# Editing a minibinder against RimM

The target is RimM, a ribosome maturation factor from Alphaproteobacteria; the sequence shown may be a single domain. The site spans strands, neighbouring loops and a helix near the chain's end.

Target: MKGPKMSIQRAKNDYDICVGVITSVNGVKGYVKIRSFTDNPKDLANFKKLFDESNKEYQINIITLKKDYIIAGIEGIASRNDAEKLRNTRLYIKRSELPSAGSNEFYHADLMGLDAKLKNGTNFGVVKGVVNFGAGDILEIYDLNSEKTIYYPFTKQFVPEINLDKRHILLEPLEEVLAASE

Starting binder: QTRAEMVADILGDDELMEKVLRQLEPIALKNRKKPERLFVIFLNAFQEYAENPKKNDKVEKRLRKKLKRLGYSKESIEQVVEIMRNLAKLLD

Backbone model:
Amino acid sequence: MKGPKMSIQRAKNDYDICVGVITSVNGVKGYVKIRSFTDNPKDLANFKKLFDESNKEYQINIITLKKDYIIAGIEGIASRNDAEKLRNTRLYIKRSELPSAGSNEFYHADLMGLDAKLKNGTNFGVVKGVVNFGAGDILEIYDLNSEKTIYYPFTKQFVPEINLDKRHILLEPLEEVLAASE
Amino acid sequence: QTRAEMVADILGDDELMEKVLRQLEPIALKNRKKPERLFVIFLNAFQEYAENPKKNDKVEKRLRKKLKRLGYSKESIEQVVEIMRNLAKLLD
């Protein structure tokens, strides 16, 4: 999924990149819903090495393919109770398993886990996702201080720089966040 | 299931959020504002509102003040607050 035009600096090393998250359990057979951060959610079943934050590897098979998610079976998971233990598990690959993006393009997966910094260098939070409900992309930022998700318009005005090499994005302050503190 | 998890489920429901956006879009356009900006304002306000029902009056007041400062008409501001109230009813 293509993001808005902005300053993009590409990463130079092969790092772990979040390509999906298990969001719910589907049915009694232990199938799960996996939200995809890749352009083609079916790719989740085709990566050479798919792993979680603890480096546990996963083999999945697609049951249902949707626009931004799949319903999948996970090798070794045959019950709802076992699948429930995987809720909120984030799934990673090495970035080299994704093709290079063309000019004016980036993958939403490239943004996952980036530090969200204000222009003064202060770490504000961590990118948790990108959503689009029909009016343009919106960043989901996990605010480390409040431990809540903050939504940002994903536009050049509010996200002037993406630095994949240093693994951060720059944010402009939101007036609505400043007004809430008043 | 905690209240925060219920709120996250609402915010993660793409079909529901698209319906909310469709209600907010004409309000933003009538006031010559960008729909995505109003939607972000709404999402951030709704999260606090829904997670902290004892603070509903405070969140509504803050939302009204913010939209008034941004140039929204009084009628449009009340429409936005009503959309937030209606969405929060899913938690009742």

All structures and binding outcomes here are computed, not measured in an assay. Each design edits the template, meaning the best design so far. The binder has 92 residues, so higher numbers always belong to the target.

## V40→R

What does arginine do at this helix 3 position?

Prediction: The design underperforms in silico. V40 nestles against target I138, Y151, Y152 and P153. The variant cannot be placed reliably, but a long, charged side chain probably suits this hydrophobic patch poorly.

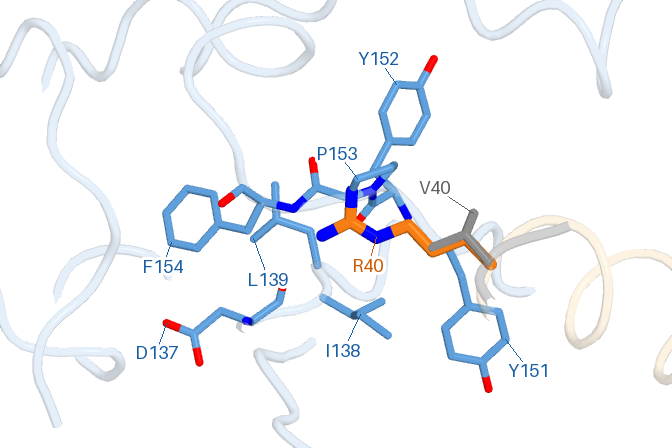
V40→R overlaid on the template's pose near I138 and Y151, with the old side chain gray, the new orange and target residues blue. The close-ups each come from a single predicted structure, whose polar contacts are dashed; the text goes by what most predictions agree on, which may be fewer bonds.

## N44→I

How does isoleucine compare with asparagine in helix 3?

Prediction: Predicted affinity falls. N44 hydrogen-bonds to the backbone of Y151. Isoleucine's side chain cannot, which may explain the loss, although the variant's pose is uncertain.

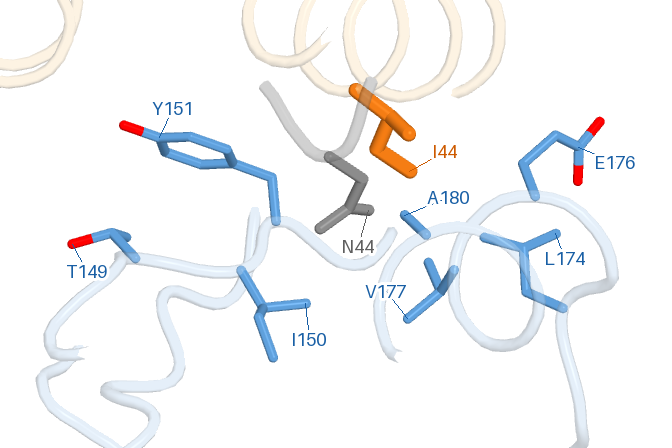
N44→I beside target T149, I150 and Y151.

## L11→P

What follows from proline in helix 1?

Prediction: The edit is predicted to diminish binding. L11 only grazes F133 and Y151, and no dependable pose emerges for the variant. Proline probably disrupts the binder's own helix.

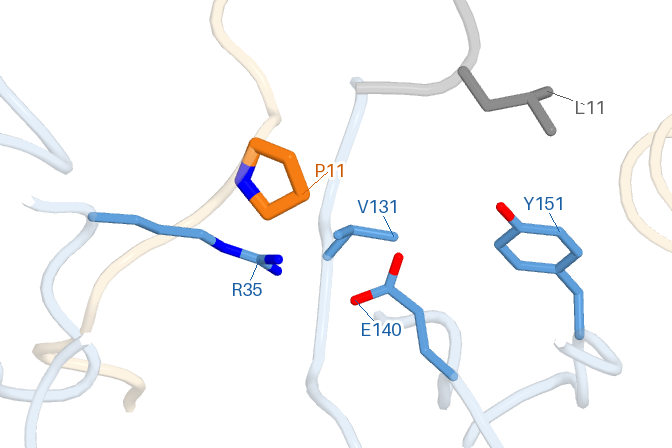
L11→P overlaid on the template's pose near target V131 and Y151.

## K66→R

Does exchanging positive side chains in helix 4 matter?

Prediction: Predicted affinity rises, and this becomes the template. K66 hydrogen-bonds to the backbone of E176, whereas R66 forms salt bridges with E175 and E176. Arginine's broad charged group seems suited to these acidic neighbours.

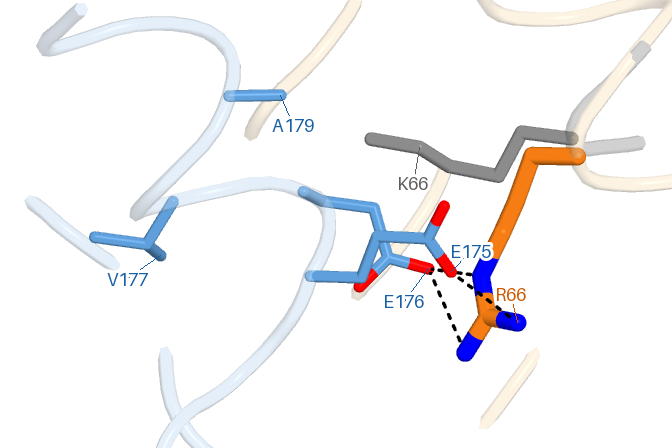
K66→R beside target E175 and E176.

## R62→K

What about the opposite exchange one turn away?

Prediction: The design outperforms by a wide margin in silico and is carried forward. R62 merely brushes A179, while K62 forms a salt bridge with E175, which binder R69 gives up. Binder K33 and K34 also engage the terminal E182, so the benefit may extend beyond the new bridge.

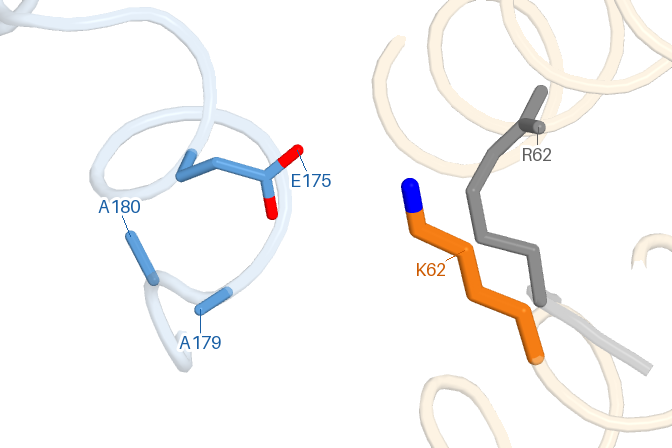
R62→K near target E175 and A179.

## D14→R/V20→A/L21→F/R37→E

How do two charge reversals and two hydrophobic swaps fare?

Prediction: Together they are predicted to diminish binding. R37 hydrogen-bonds to the backbone of V177 and A180; E37 loses these bonds, and the binder's K33–K34 loop releases E182. F21 lacks leucine's contact with F133, R14 still touches that ring, and A20 makes no steady contact. Position 37 is a plausible cause, but is not isolated.

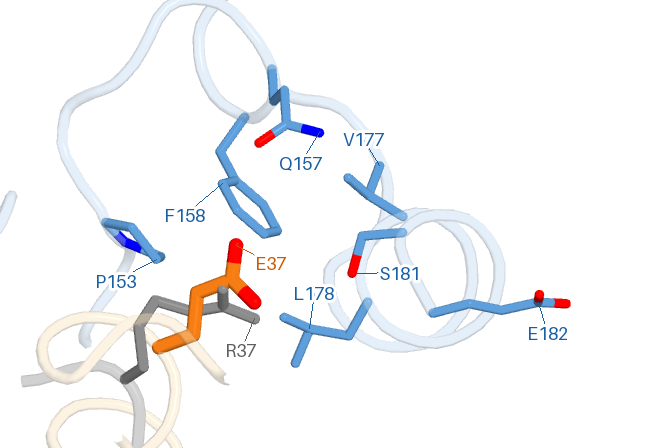
R37→E near target F158, V177 and L178.

## E18→K/R22→E/F39→E/E51→S

What comes of redistributing charge across helices 2 and 3?

Prediction: The combination is predicted to boost binding and becomes the template. The contacts do not explain why. K18 loses a salt bridge to target K67, S51 loses one to K148, E39 only skims the F133 and I138 surface that phenylalanine covered, and position 22 has no steady partner.

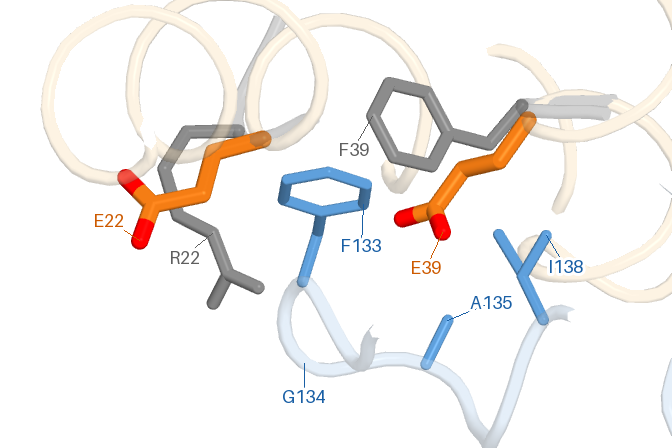
F39→E and R22→E, with target F133 and I138.

## E36→Q

Does an amide in place of this helix 3 acid matter?

Prediction: Predicted affinity is essentially unchanged, and the template stays. Q36 keeps the contacts with A135 and P153 and adds a hydrogen bond to the backbone of D137, without evident benefit.

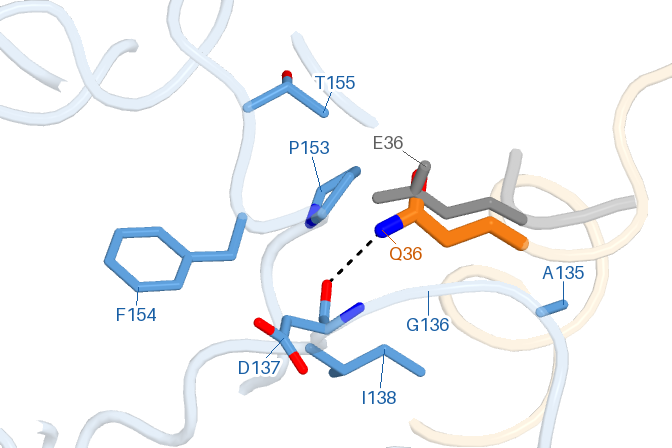
E36→Q beside target A135, D137 and P153.

## L43→M

How does a longer, unbranched side chain perform here?

Prediction: It underperforms in silico. L43 rests against Y151; M43 reaches F133 as well, while binder S51 loses touch with K148. Leucine's less flexible shape may fit better despite its shorter reach.

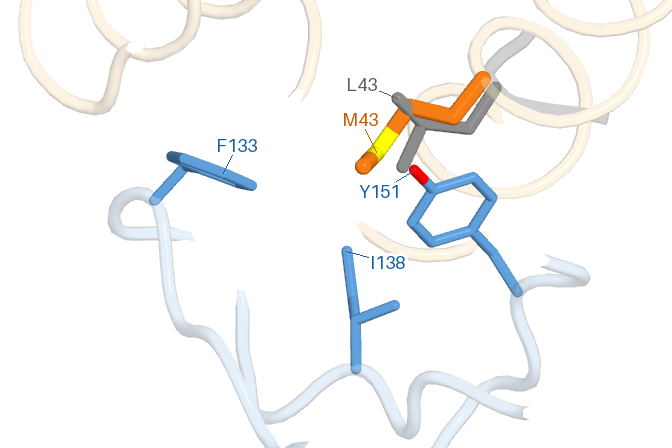
L43→M among target F133, I138 and Y151.

## R37→Y

What happens with an aromatic ring at position 37?

Prediction: Predicted affinity falls. Y37 still contacts P153 and F158 and hydrogen-bonds to Q157, but the backbone bonds to V177 and A180 disappear, as does the loop's hold on E182. Arginine may help position the target's tail.

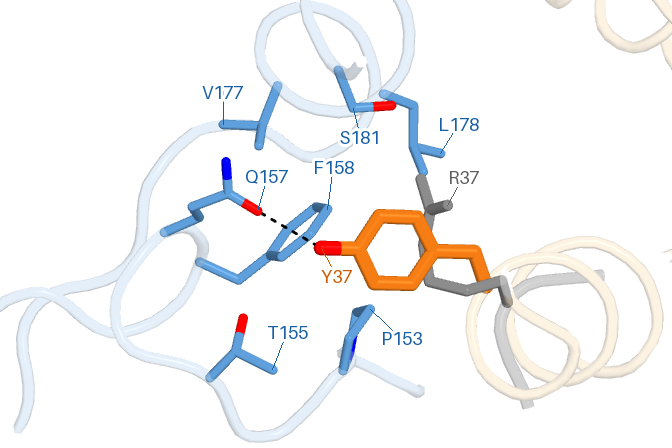
R37→Y beside target P153, Q157 and F158.

## D14→E/R37→E/S51→E/K74→E

What is the effect of these four glutamates?

Prediction: They are predicted to diminish binding. E51 restores the K148 salt bridge, while binder E14 and E74 have no steady partners. E37 hydrogen-bonds to S181 but loses arginine's backbone bonds, and the loop leaves E182. Those losses may outweigh the restored bridge.

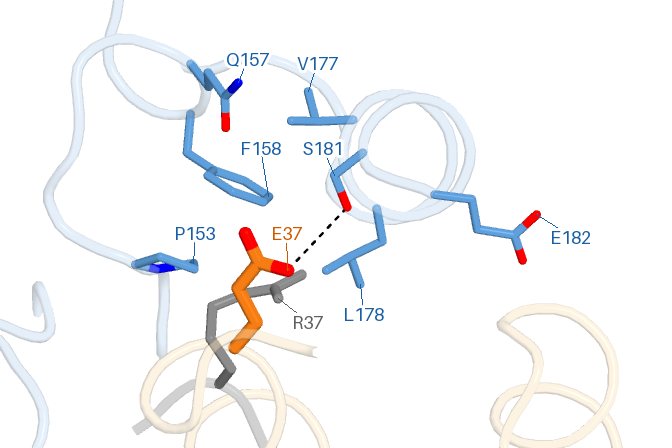
R37→E near target L178, S181 and E182.

## R32→K

How does a conservative swap in the binder's loop fare?

Prediction: Predicted affinity falls sharply. R32 only brushes E182, and K32 has no steady contact. The pose shifts and binder K33 and K34 lose E182, but so faint an original contact does not explain the size of the effect.

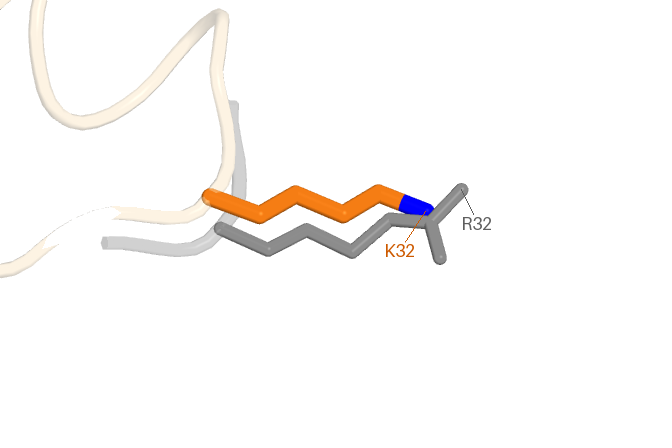
R32→K, with no target residue close enough to draw.

## R66→Y

What does tyrosine do in helix 4?

Prediction: The design underperforms badly in silico. R66 bridges to E175 and leans on L178. Y66 touches E175 and hydrogen-bonds to E176, but the pose shifts and the loop loses E182. A neutral ring probably cannot replace the charge pairing.

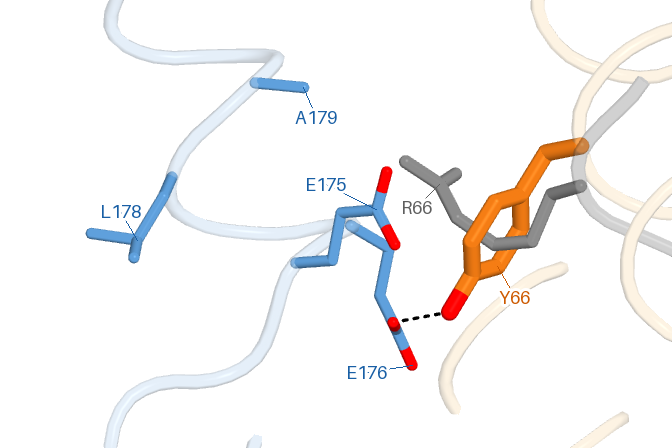
R66→Y beside target E175, E176 and L178.

## I10→L/L11→M/L21→F/R37→E

What results when three hydrophobic swaps accompany a charge reversal?

Prediction: The set is predicted to diminish binding greatly. M11 settles against Y151, F21 keeps the F133 contact, and L10 has no steady partner. E37 touches only L178, and the loop lets go of E182. Every replacement of R37 has accompanied a predicted loss, though the other edits may deepen this one.

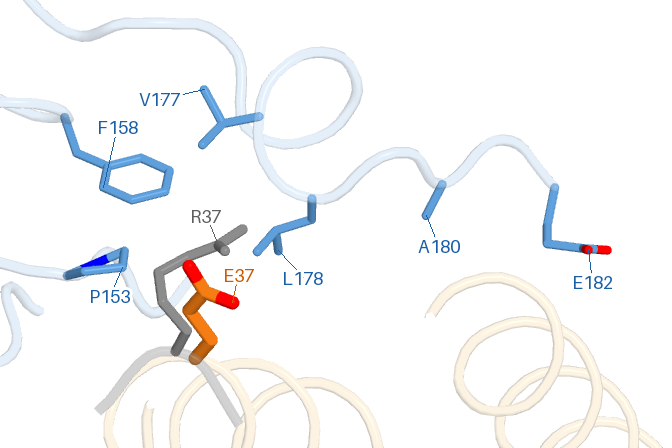
R37→E near target V177, L178 and A180.

## R32→G/E36→Q/E39→M/S51→E

How does a loop glycine combine with three helix 3 edits?

Prediction: The design outperforms in silico and becomes the template. M39 lies against F133 and I138, where glutamate made little contact, and E51 regains the K148 salt bridge. Q36 bonds to the backbone of D137, and G32, like arginine, grazes E182. Hydrophobic packing and charge pairing may both help, but no edit earns sole credit.

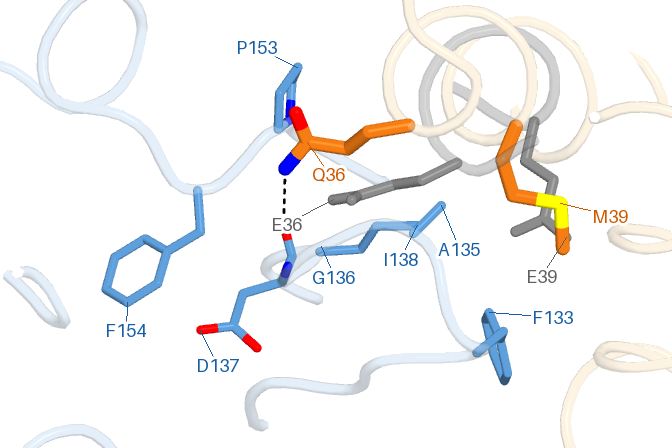
E36→Q and E39→M near target F133, D137 and I138.

## K33→E

What does reversing a charge in the loop do?

Prediction: Predicted affinity falls. K33 lies against E182, whereas E33 has no steady contact, and binder K34 loses its backbone hydrogen bond with E182. Repulsion between the acids is a likely reason.

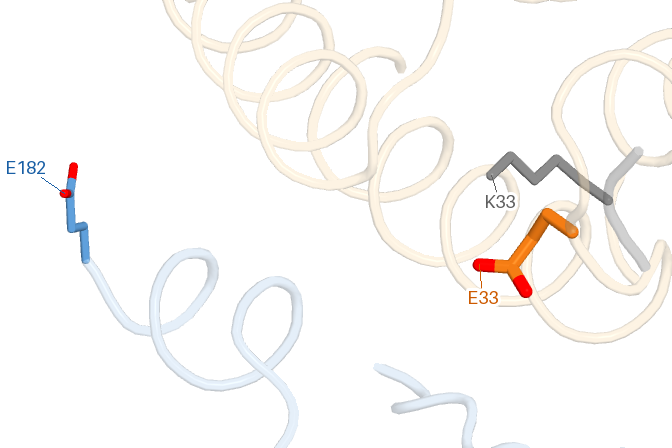
K33→E beside target E182.

## D9→Y/M17→V/Q36→Y/E51→Q

How do two tyrosines, a valine and a glutamine fare?

Prediction: They underperform severely in silico. Y36 touches F158 but loses the D137 backbone bond, and Q51 gives up the K148 salt bridge. V17 still meets F133, Y9 has no steady partner, and the pose shifts. Added bulk and lost polar contacts may both contribute.

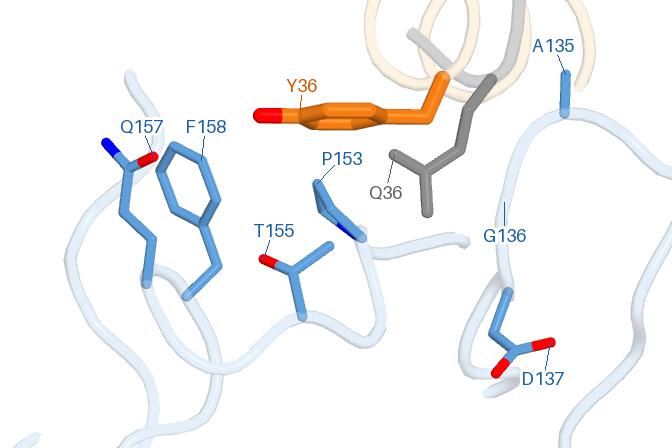
Q36→Y near target D137, P153 and F158.

## E18→K/R22→E/R32→G/E36→Q/F39→M/R62→K/K66→R

These net edits define the best design overall, which far outperforms the start in silico and has a confidently predicted interface.

Final binder: QTRAEMVADILGDDELMKKVLEQLEPIALKNGKKPQRLMVIFLNAFQEYAENPKKNDKVEKKLRKRLKRLGYSKESIEQVVEIMRNLAKLLD

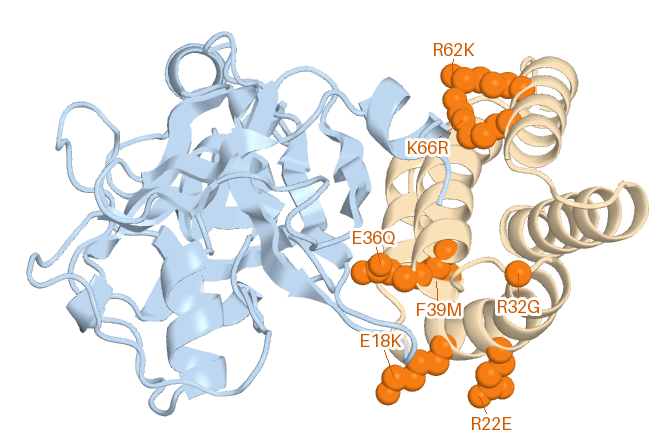
The final complex, with the target pale blue, the binder pale orange and side chains that differ from the start as orange spheres.

## What this target wants

The predictions favor hydrophobic side chains over target F133, I138 and Y151, supplied by binder M17, L21, M39, V40 and L43. Beside them, the N44 amide bonds to the target's backbone. Q36 does likewise and E51 pairs with K148, although neither shows a benefit in isolation.

Toward the target's acidic end, the predictions favor particular positive residues: lysine at binder position 62 and arginine at 66 for E175, arginine at 37 for the backbone of V177 and A180, and the K33–K34 loop for E182.

They disfavor arginine at 40, isoleucine at 44, methionine at 43, proline at 11, tyrosine at 37 or 66, and glutamate at 33 and probably 37. Lysine at 32 also fares poorly, so preserving charge does not guarantee that predicted affinity is preserved.